The target was bacterial alanine dehydrogenase 2, in a sequence that may cover only one domain of the enzyme.

Target sequence: MIIGVPKEIKNNENRVAMTPASVLSYINAGHAVLVEKNAGLGSNFHDDDYIQAGAKIVATAQEAWDAEMVVKVKEPIASEYQYFREGLLLSHIYI

The site centred on a short strand, L89 to H92, flanked by loops carrying F84 to L88 and I93 to I95. Beside it lay E75 and P76 in a loop, and A78 and Y81 in a helix. The binder was a 69-residue minibinder, so site residues numbered 75 and above always belong to the target.

Starting binder: GEVVIGEKEEDGVRVQAIELTDDYVTFRVRLPSGITMTFQNVVDPESPEEDMERNMDFVHEVAKEAAAQ

This is the structural model for those sequences.
């Protein structure tokens, strides 16, 4: 499955839905993981950490949201509604 | 055969809870346009049914706002 991790855009949200360790687990299970550039930076996870775990860094939120399953910390906000489409699987970790 | 555990349908937005475990709830969401999506939300394992109801209301509000755009 292709999994996307967009950067959290809600004010004061510094968490990211997947750490590099989580990415490695998903890669070992046979998934592909797309991480938006700087998505982990607020938690001090750098893009190179994600690359080393086996993720692909993508330049835009659109590319991360184009994945089959999107994982997020917080609920989508208005600027993200444009990414809703037929068949989207959205998983979010915090309410 | 899919079992619907709970449902909220208002303003052309339908949210159906289709799976509840101690860890997460799965919703099927249908927008007025006919687009369908799946949302999975974490639930408190000590109160999964209460969390399902709260998450259903919340998911419905998000989907309603998205449909109004």
């Amino acid at each position: 499955m292709i999994i996307g991790v967009p950067k959290e855009i809600k004010n004061n949200e510094n968490r990211v839905a997947m750490t590099p360790a989580s990415v490695l687990s998903y890669i070992n299970a046979g998934h592909a993981v797309l991480v938006e550039k700087n998505a982990g930076l607020g938690s001090n996870f750098h893009d190179d950490d994600y690359i080393q775990a086996g993720a692909k860094i993508v330049a835009t939120a659109q590319e991360a949201w184009d994945a089959e399953m999107v994982v997020k910390v917080k609920e989508p906000i208005a600027s993200e509604y444009q990414y809703f489409r037929e068949g989207l699987l959205l998983s979010h970790i915090y309410i | 055969g899919e079992v619907v555990i709970g449902e909220k349908e208002e303003d052309g937005v339908r949210v159906q809870a289709i799976e509840l475990t101690d860890d997460y709830v799965t919703f099927r969401v249908r927008l007025p346009s006919g687009i369908t999506m799946t949302f999975q939300n974490v639930v408190d394992p000590e109160s999964p049914e209460e969390d399902m109801e709260r998450n259903m209301d919340f998911v419905h509000e998000v989907a309603k706002e998205a449909a109004a755009q």

The binder's fourth strand paired with the target through backbone hydrogen bonds from T36, T38 and Q40, while its M37 and F39 lay against target F84 and nearby leucines. Its helix brought V62, E65 and A66 against target Y81.

All structures and binding outcomes here were predicted in silico, not measured. Each round ranked a variant against the template, the best design up to that point.

## Round 1: position 65

E65->D was predicted to be harmless, with no real gain, and the template stayed. On the binder's helix, glutamate had both packed against target Y81 and hydrogen-bonded to it. The shorter aspartate kept only the packing, which suggested that the bond contributed little.

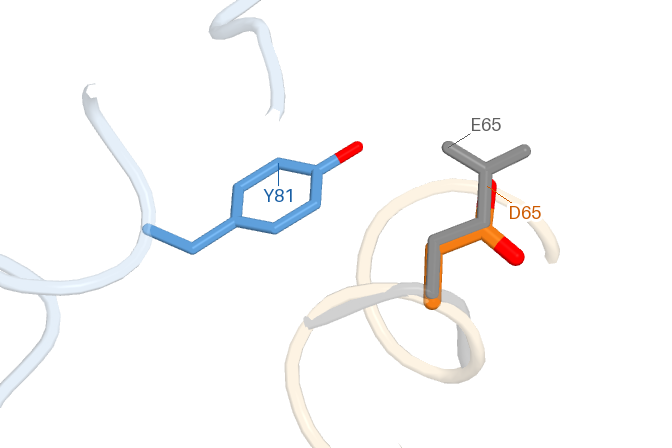
Binder E65->D beside target Y81, with the old side chain in gray, the new one in orange and the target in blue. Dashes in these pictures mark polar contacts in a single prediction; the text goes by what most predictions agree on, which may be fewer bonds.

## Round 2: positions 41, 55 and 62

N41->E, N55->V and V62->P together gave a far poorer predicted binder. E41 lost the hydrogen bond to target H92, and V55 made no lasting contact. P62 still touched Y81 and F84, but binder F39 and A66 both came away from F84. Proline may have distorted the helix, although its effect was not isolated.

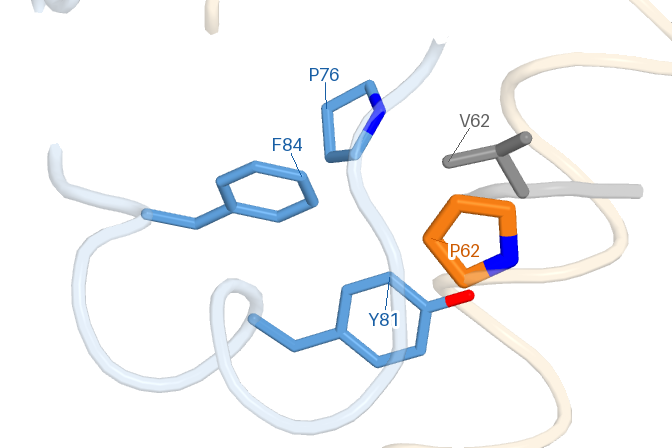
Binder V62->P with target P76, Y81 and F84.

## Round 3: positions 35, 37 and 54

With I35->R, M37->D and R54->F, predicted affinity decreased sharply. In the template, I35 had rested on target R85 and M37 on F84 and L88, while R54 only grazed I95. The variant could not be placed reliably. A carboxylate in methionine's hydrophobic niche was a plausible cause, but any of the substitutions could have contributed.

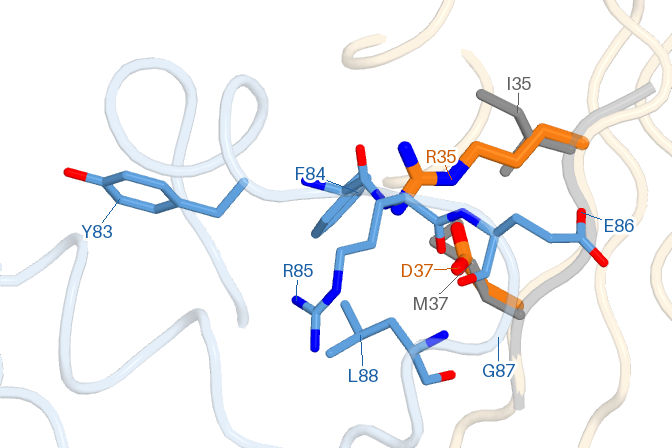
Binder M37->D and I35->R, overlaid on the template's pose, near target F84, R85, E86 and L88.

## Round 4: positions 58, 66 and 69

The combination of F58->K, A66->L and Q69->I underperformed badly in silico. Along the helix, F58 had touched target E75 and A66 had fitted against Y81 and F84, with the terminal Q69 also on Y81. No dependable binding geometry emerged, so crowding by the larger leucine remained only a guess.

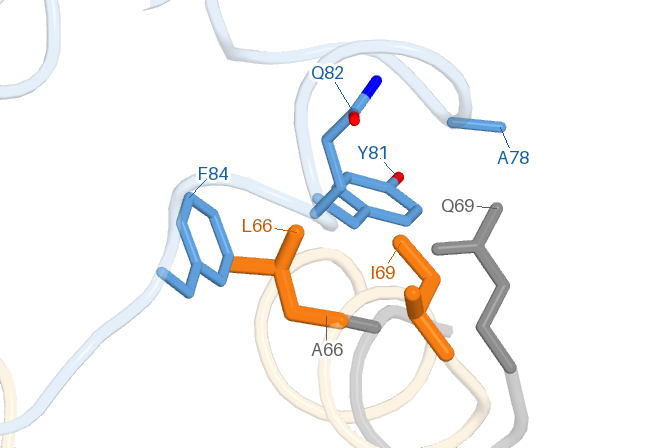
Binder Q69->I and A66->L, overlaid on the template's pose, with target A78, Y81, Q82 and F84.

## Round 5: positions 37, 66 and 69

The predicted effect of M37->Y, A66->M and Q69->F was strongly negative. Each put a larger side chain where the original already met target Y81 or F84. That aromatic patch may have lacked room for so much bulk, but the modelled complex was too uncertain to show it.

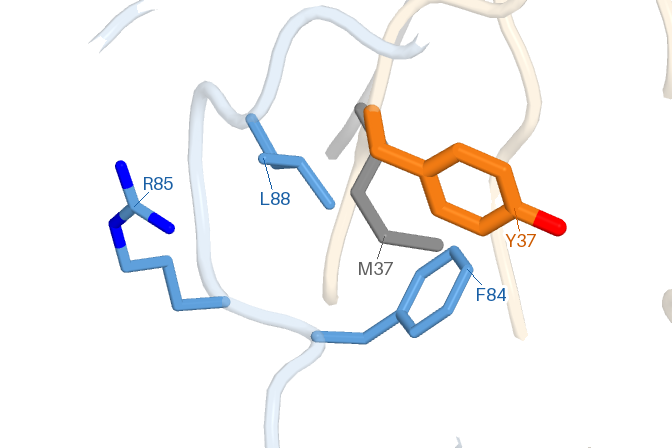
Binder M37->Y with target F84, R85 and L88.

## Round 6: position 62

V62->I outperformed the starting design by a wide margin in silico and became the template. Isoleucine kept valine's packing on target Y81 and F84 and also reached E75. On the binder's strand, Q40 gained a hydrogen bond to S91, and V42 a backbone bond to I93. The extra carbon probably filled space between helix and target, letting the strand seat more fully.

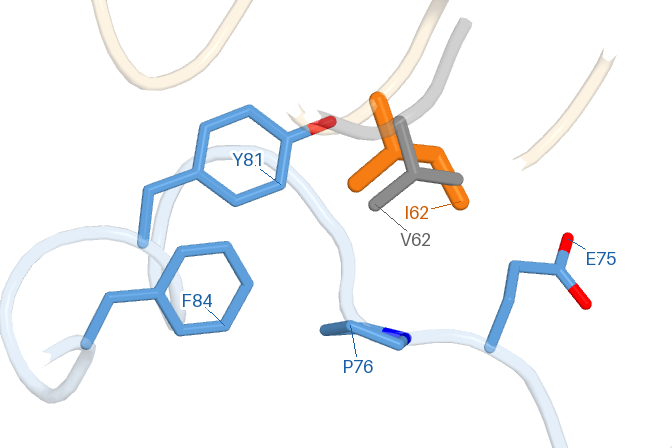
Binder V62->I with target E75, P76, Y81 and F84.

## Round 7: positions 35, 39 and 65

I35->H, F39->M and E65->M were jointly predicted to be very harmful. F39 had sat among target F84, L90 and I93, with I35 on R85 and E65 on Y81. Removing an aromatic ring from that hydrophobic cluster seemed a likely cost, though the variant had no trustworthy placement and the effects could not be separated.

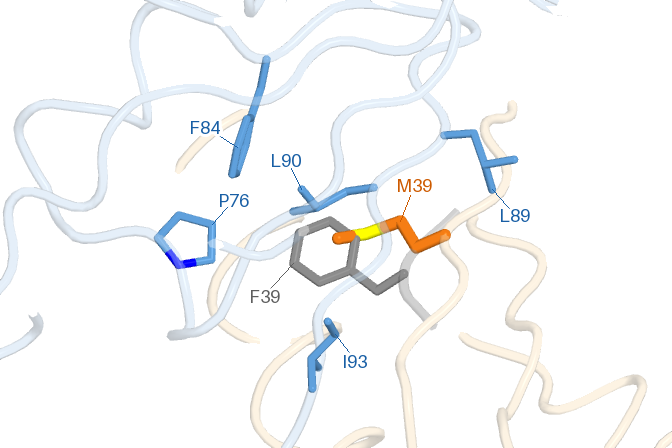
Binder F39->M with target P76, F84, L89, L90 and I93.

## Round 8: position 41

N41->H made a poorer predicted binder. Asparagine had only brushed target I93 and I95 in this template, whereas histidine packed against H92 and hydrogen-bonded to it. However, the bonds from Q40 to S91 and V42 to I93 disappeared, as did the contact of F58 with I95. Accommodating the ring apparently cost the neighbours more than it gained locally.

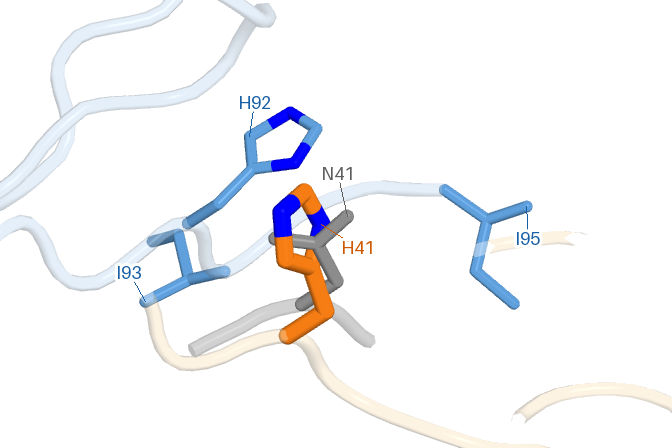
Binder N41->H with target H92, I93 and I95.

## Round 9: positions 31, 40 and 58

Predicted affinity increased with L31->F, Q40->R and F58->E, and all three were carried forward. From the third strand, F31 reached target F84, where leucine had made no stable contact. R40 retained the backbone pairing but lost glutamine's hydrogen bond to S91. E58 left E75 and stayed on I95, while binder V42 gained packing on H92. Better enclosure of F84 was a reasonable explanation, but no variant tested F31 alone.

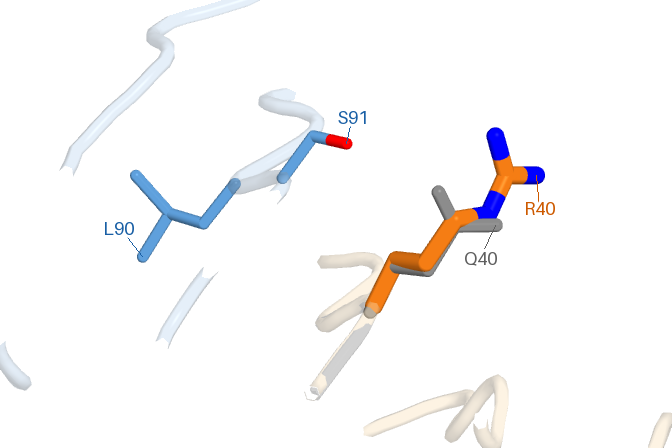
Binder Q40->R with target L90 and S91.

## Round 10: positions 40, 58 and 62

R40->E, E58->D and I62->T underperformed the template in silico. E40 hydrogen-bonded to target S91, but it and V42 both lost their backbone bonds to I93. The shorter D58 fell away from I95, and the smaller, polar T62 no longer reached E75. Together, the substitutions seemed to loosen both the helix and the end of the strand.

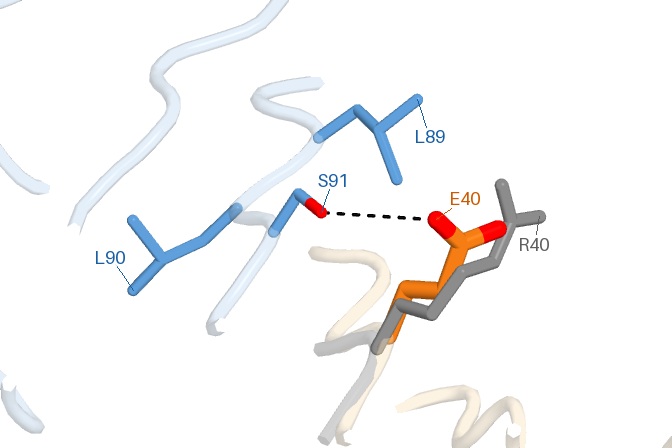
Binder R40->E with target L89, L90 and S91.

## Round 11: position 62

The reversion I62->V had a negative predicted effect. Valine held on to target Y81 and F84 but lost E75, and binder F39 and R40 lost their contacts with I93. Binder E58 also came close to the similarly charged E75. As in round 6, the longer aliphatic side chain appeared to support contacts well beyond its own.

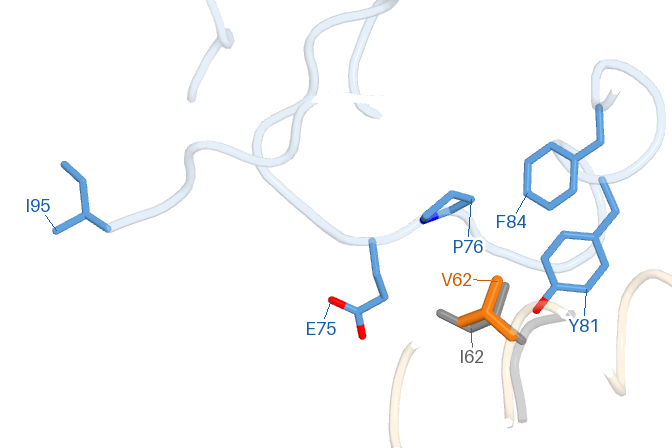
Binder I62->V with target E75, P76, Y81, F84 and I95.

## Round 12: position 40

R40->H left predicted affinity essentially unchanged and was not kept. Histidine preserved the backbone bonds to target L90, H92 and I93 and the packing on S91, although binder F39 slipped off I93. This position seemed to work mainly through its backbone, with no particular need for arginine.

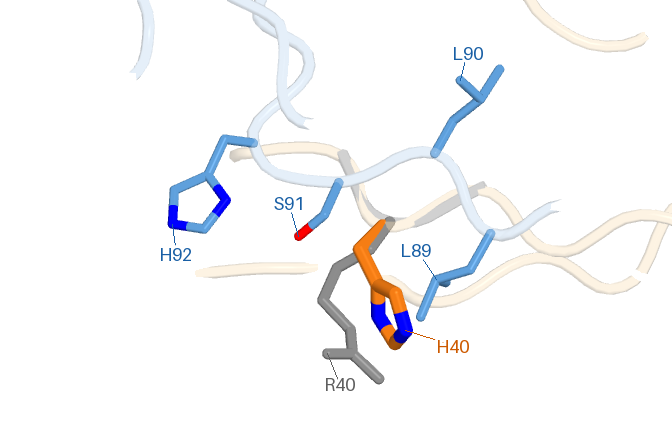
Binder R40->H with target L89, L90, S91 and H92.

## Round 13: position 41

The predicted effect of N41->S was neutral, so asparagine stayed. Serine touched target I95, where asparagine had touched I93. Near the end of the binder's strand, these contacts with the target's tail were apparently interchangeable.

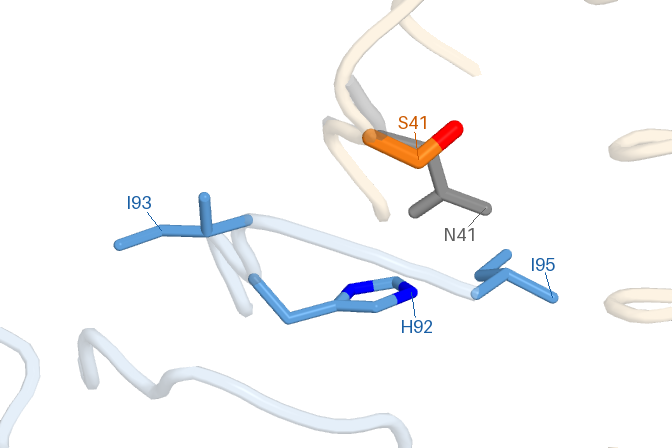
Binder N41->S with target H92, I93 and I95.

## Round 14: position 42

V42->F performed about as well as the template in silico and did not replace it. Valine had packed against target H92 and Y94 and made a backbone bond to I93, while phenylalanine retained only H92. The contacts did not explain why those losses cost so little.

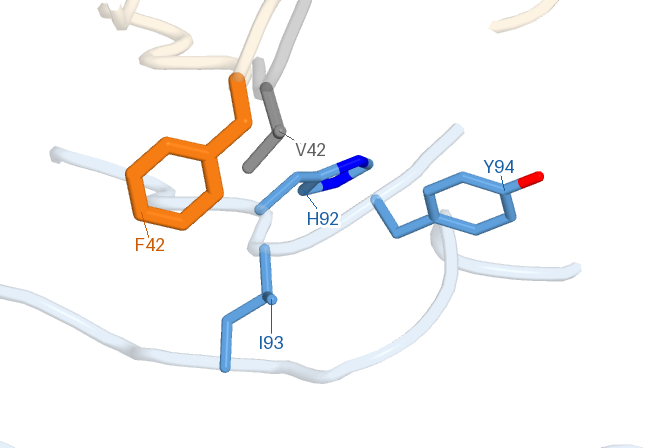
Binder V42->F with target H92, I93 and Y94.

## Round 15: position 65

E65->D, now on the updated template, was again predicted to be harmless, and glutamate was retained. Aspartate once more gave up the hydrogen bond to target Y81 while staying against it, reinforcing the inference that this bond was dispensable.

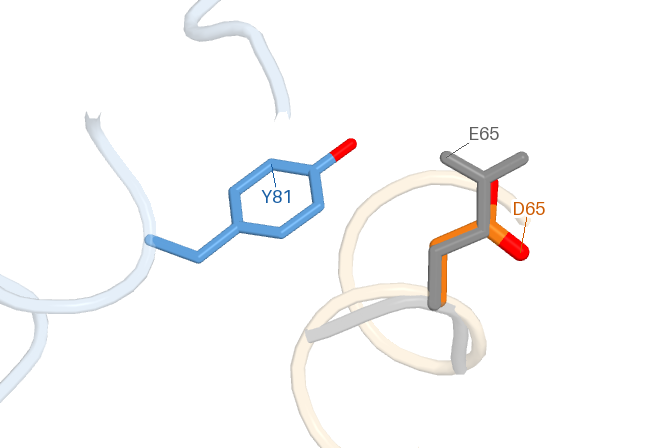
Binder E65->D with target Y81.

## Round 16: position 41

N41->I gave neither a better nor a poorer predicted binder, and the template stood. Isoleucine touched target I95 as well as I93, but binder F39 lost I93. The added hydrophobic contact may simply have offset that loss.

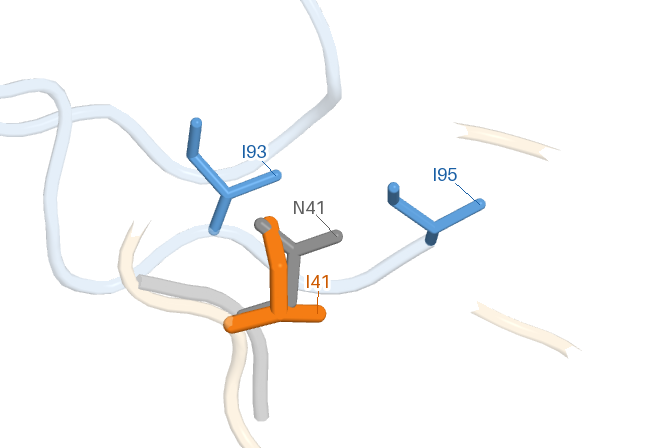
Binder N41->I with target I93 and I95.

## Round 17: position 42

V42->P was predicted to be helpful and entered the template. Proline packed along target H92, I93, Y94 and I95, where valine's side chain had met only H92 and Y94. Binder N41 also gained contact with H92, and I62 with P76. Against that, positions 40 and 42 lost their backbone bonds to I93, R54 lost its bond to I95, and E58 approached the acidic E75. Proline has no amide hydrogen to donate, but at the strand's end the fit of its rigid ring probably mattered more.

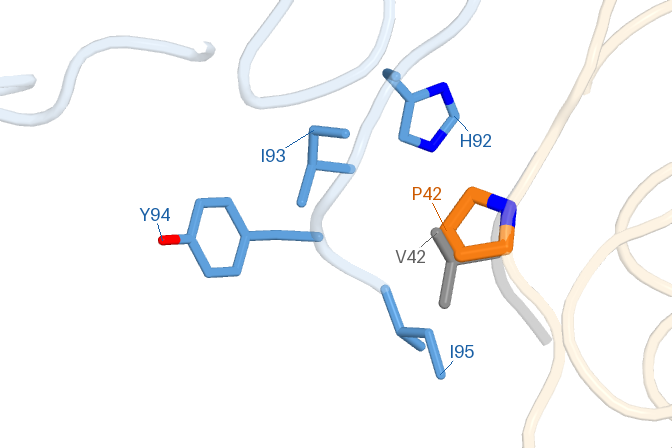
Binder V42->P with target H92, I93, Y94 and I95.

## Round 18: position 39

Predicted affinity decreased with F39->W. Tryptophan kept phenylalanine's contacts with target F84 and L90, added P76 and H92, and hydrogen-bonded to E75. Meanwhile binder P42 lost I93, I62 lost P76, and N41 exchanged packing for hydrogen bonds. The larger indole may have displaced well-fitted neighbours, though the contacts alone did not settle this.

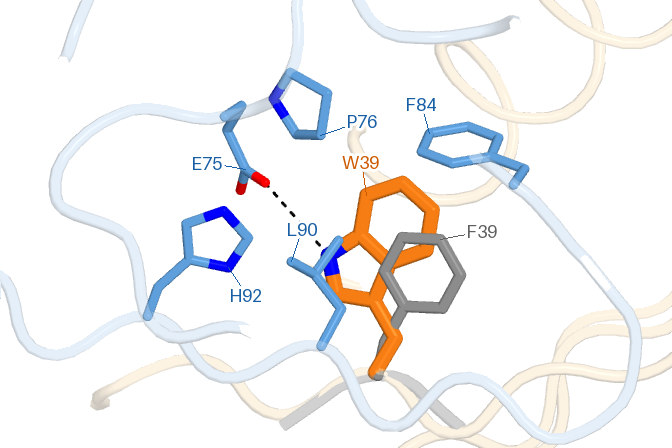
Binder F39->W with target E75, P76, F84, L90 and H92.

## Round 19: position 35

I35->Q made no appreciable difference in silico and was not adopted. Glutamine lay against target R85 and E86 just as isoleucine had. This charged loop seemed to accept a polar partner as readily as a hydrophobic one.

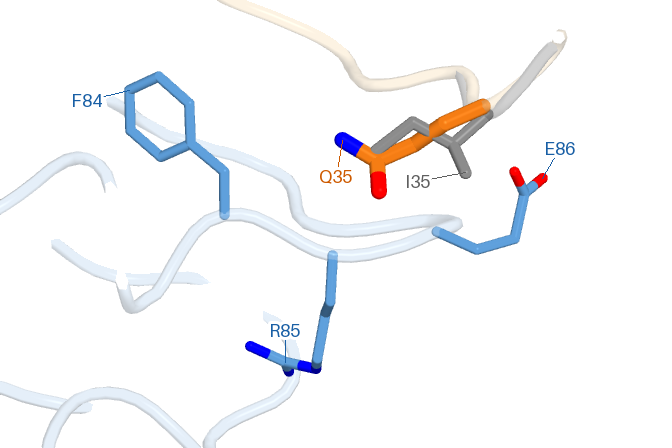
Binder I35->Q with target F84, R85 and E86.

## The final design

The best design was the template from round 17, a far better predicted binder than the start, with a confidently modelled interface. It carried L31->F, Q40->R, V42->P, F58->E and V62->I.

Final binder: GEVVIGEKEEDGVRVQAIELTDDYVTFRVRFPSGITMTFRNPVDPESPEEDMERNMDEVHEIAKEAAAQ

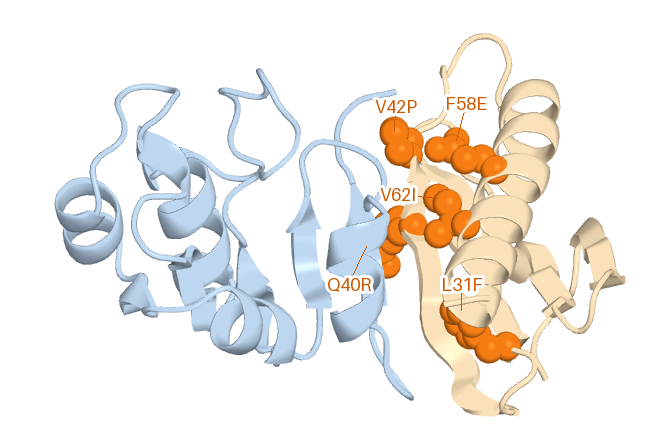
The final complex, with the target in pale blue, the binder in pale orange and the side chains that differ from the start as orange spheres.

## What the target wanted

The predictions favored a binder strand paired with target G87 to H92 through the backbone of positions 36, 38 and 40, next to a hydrophobic cluster around target Y81, F84 and L90. Binder F31, M37, F39, I62 and A66 supplied that cluster. Single substitutions supported isoleucine over valine at 62, phenylalanine over tryptophan at 39, and proline over valine at 42, against the target's tail. F31, R40 and E58 were supported only as a group, and E58 ended up near a like charge.

There was more freedom elsewhere on the binder: isoleucine or glutamine at 35, arginine or histidine at 40, asparagine, serine or isoleucine at 41, and either acid at 65.

The predictions argued against histidine at 41 and tryptophan at 39, whose new hydrogen bonds came with losses at neighbouring residues. They also disfavored combinations that put a charge or a large ring at 37, removed the ring at 39, placed proline or threonine at 62, or enlarged A66, although none of those changes was tested alone. Overall, they favored close hydrophobic fit beside the paired strand over additional side-chain hydrogen bonds.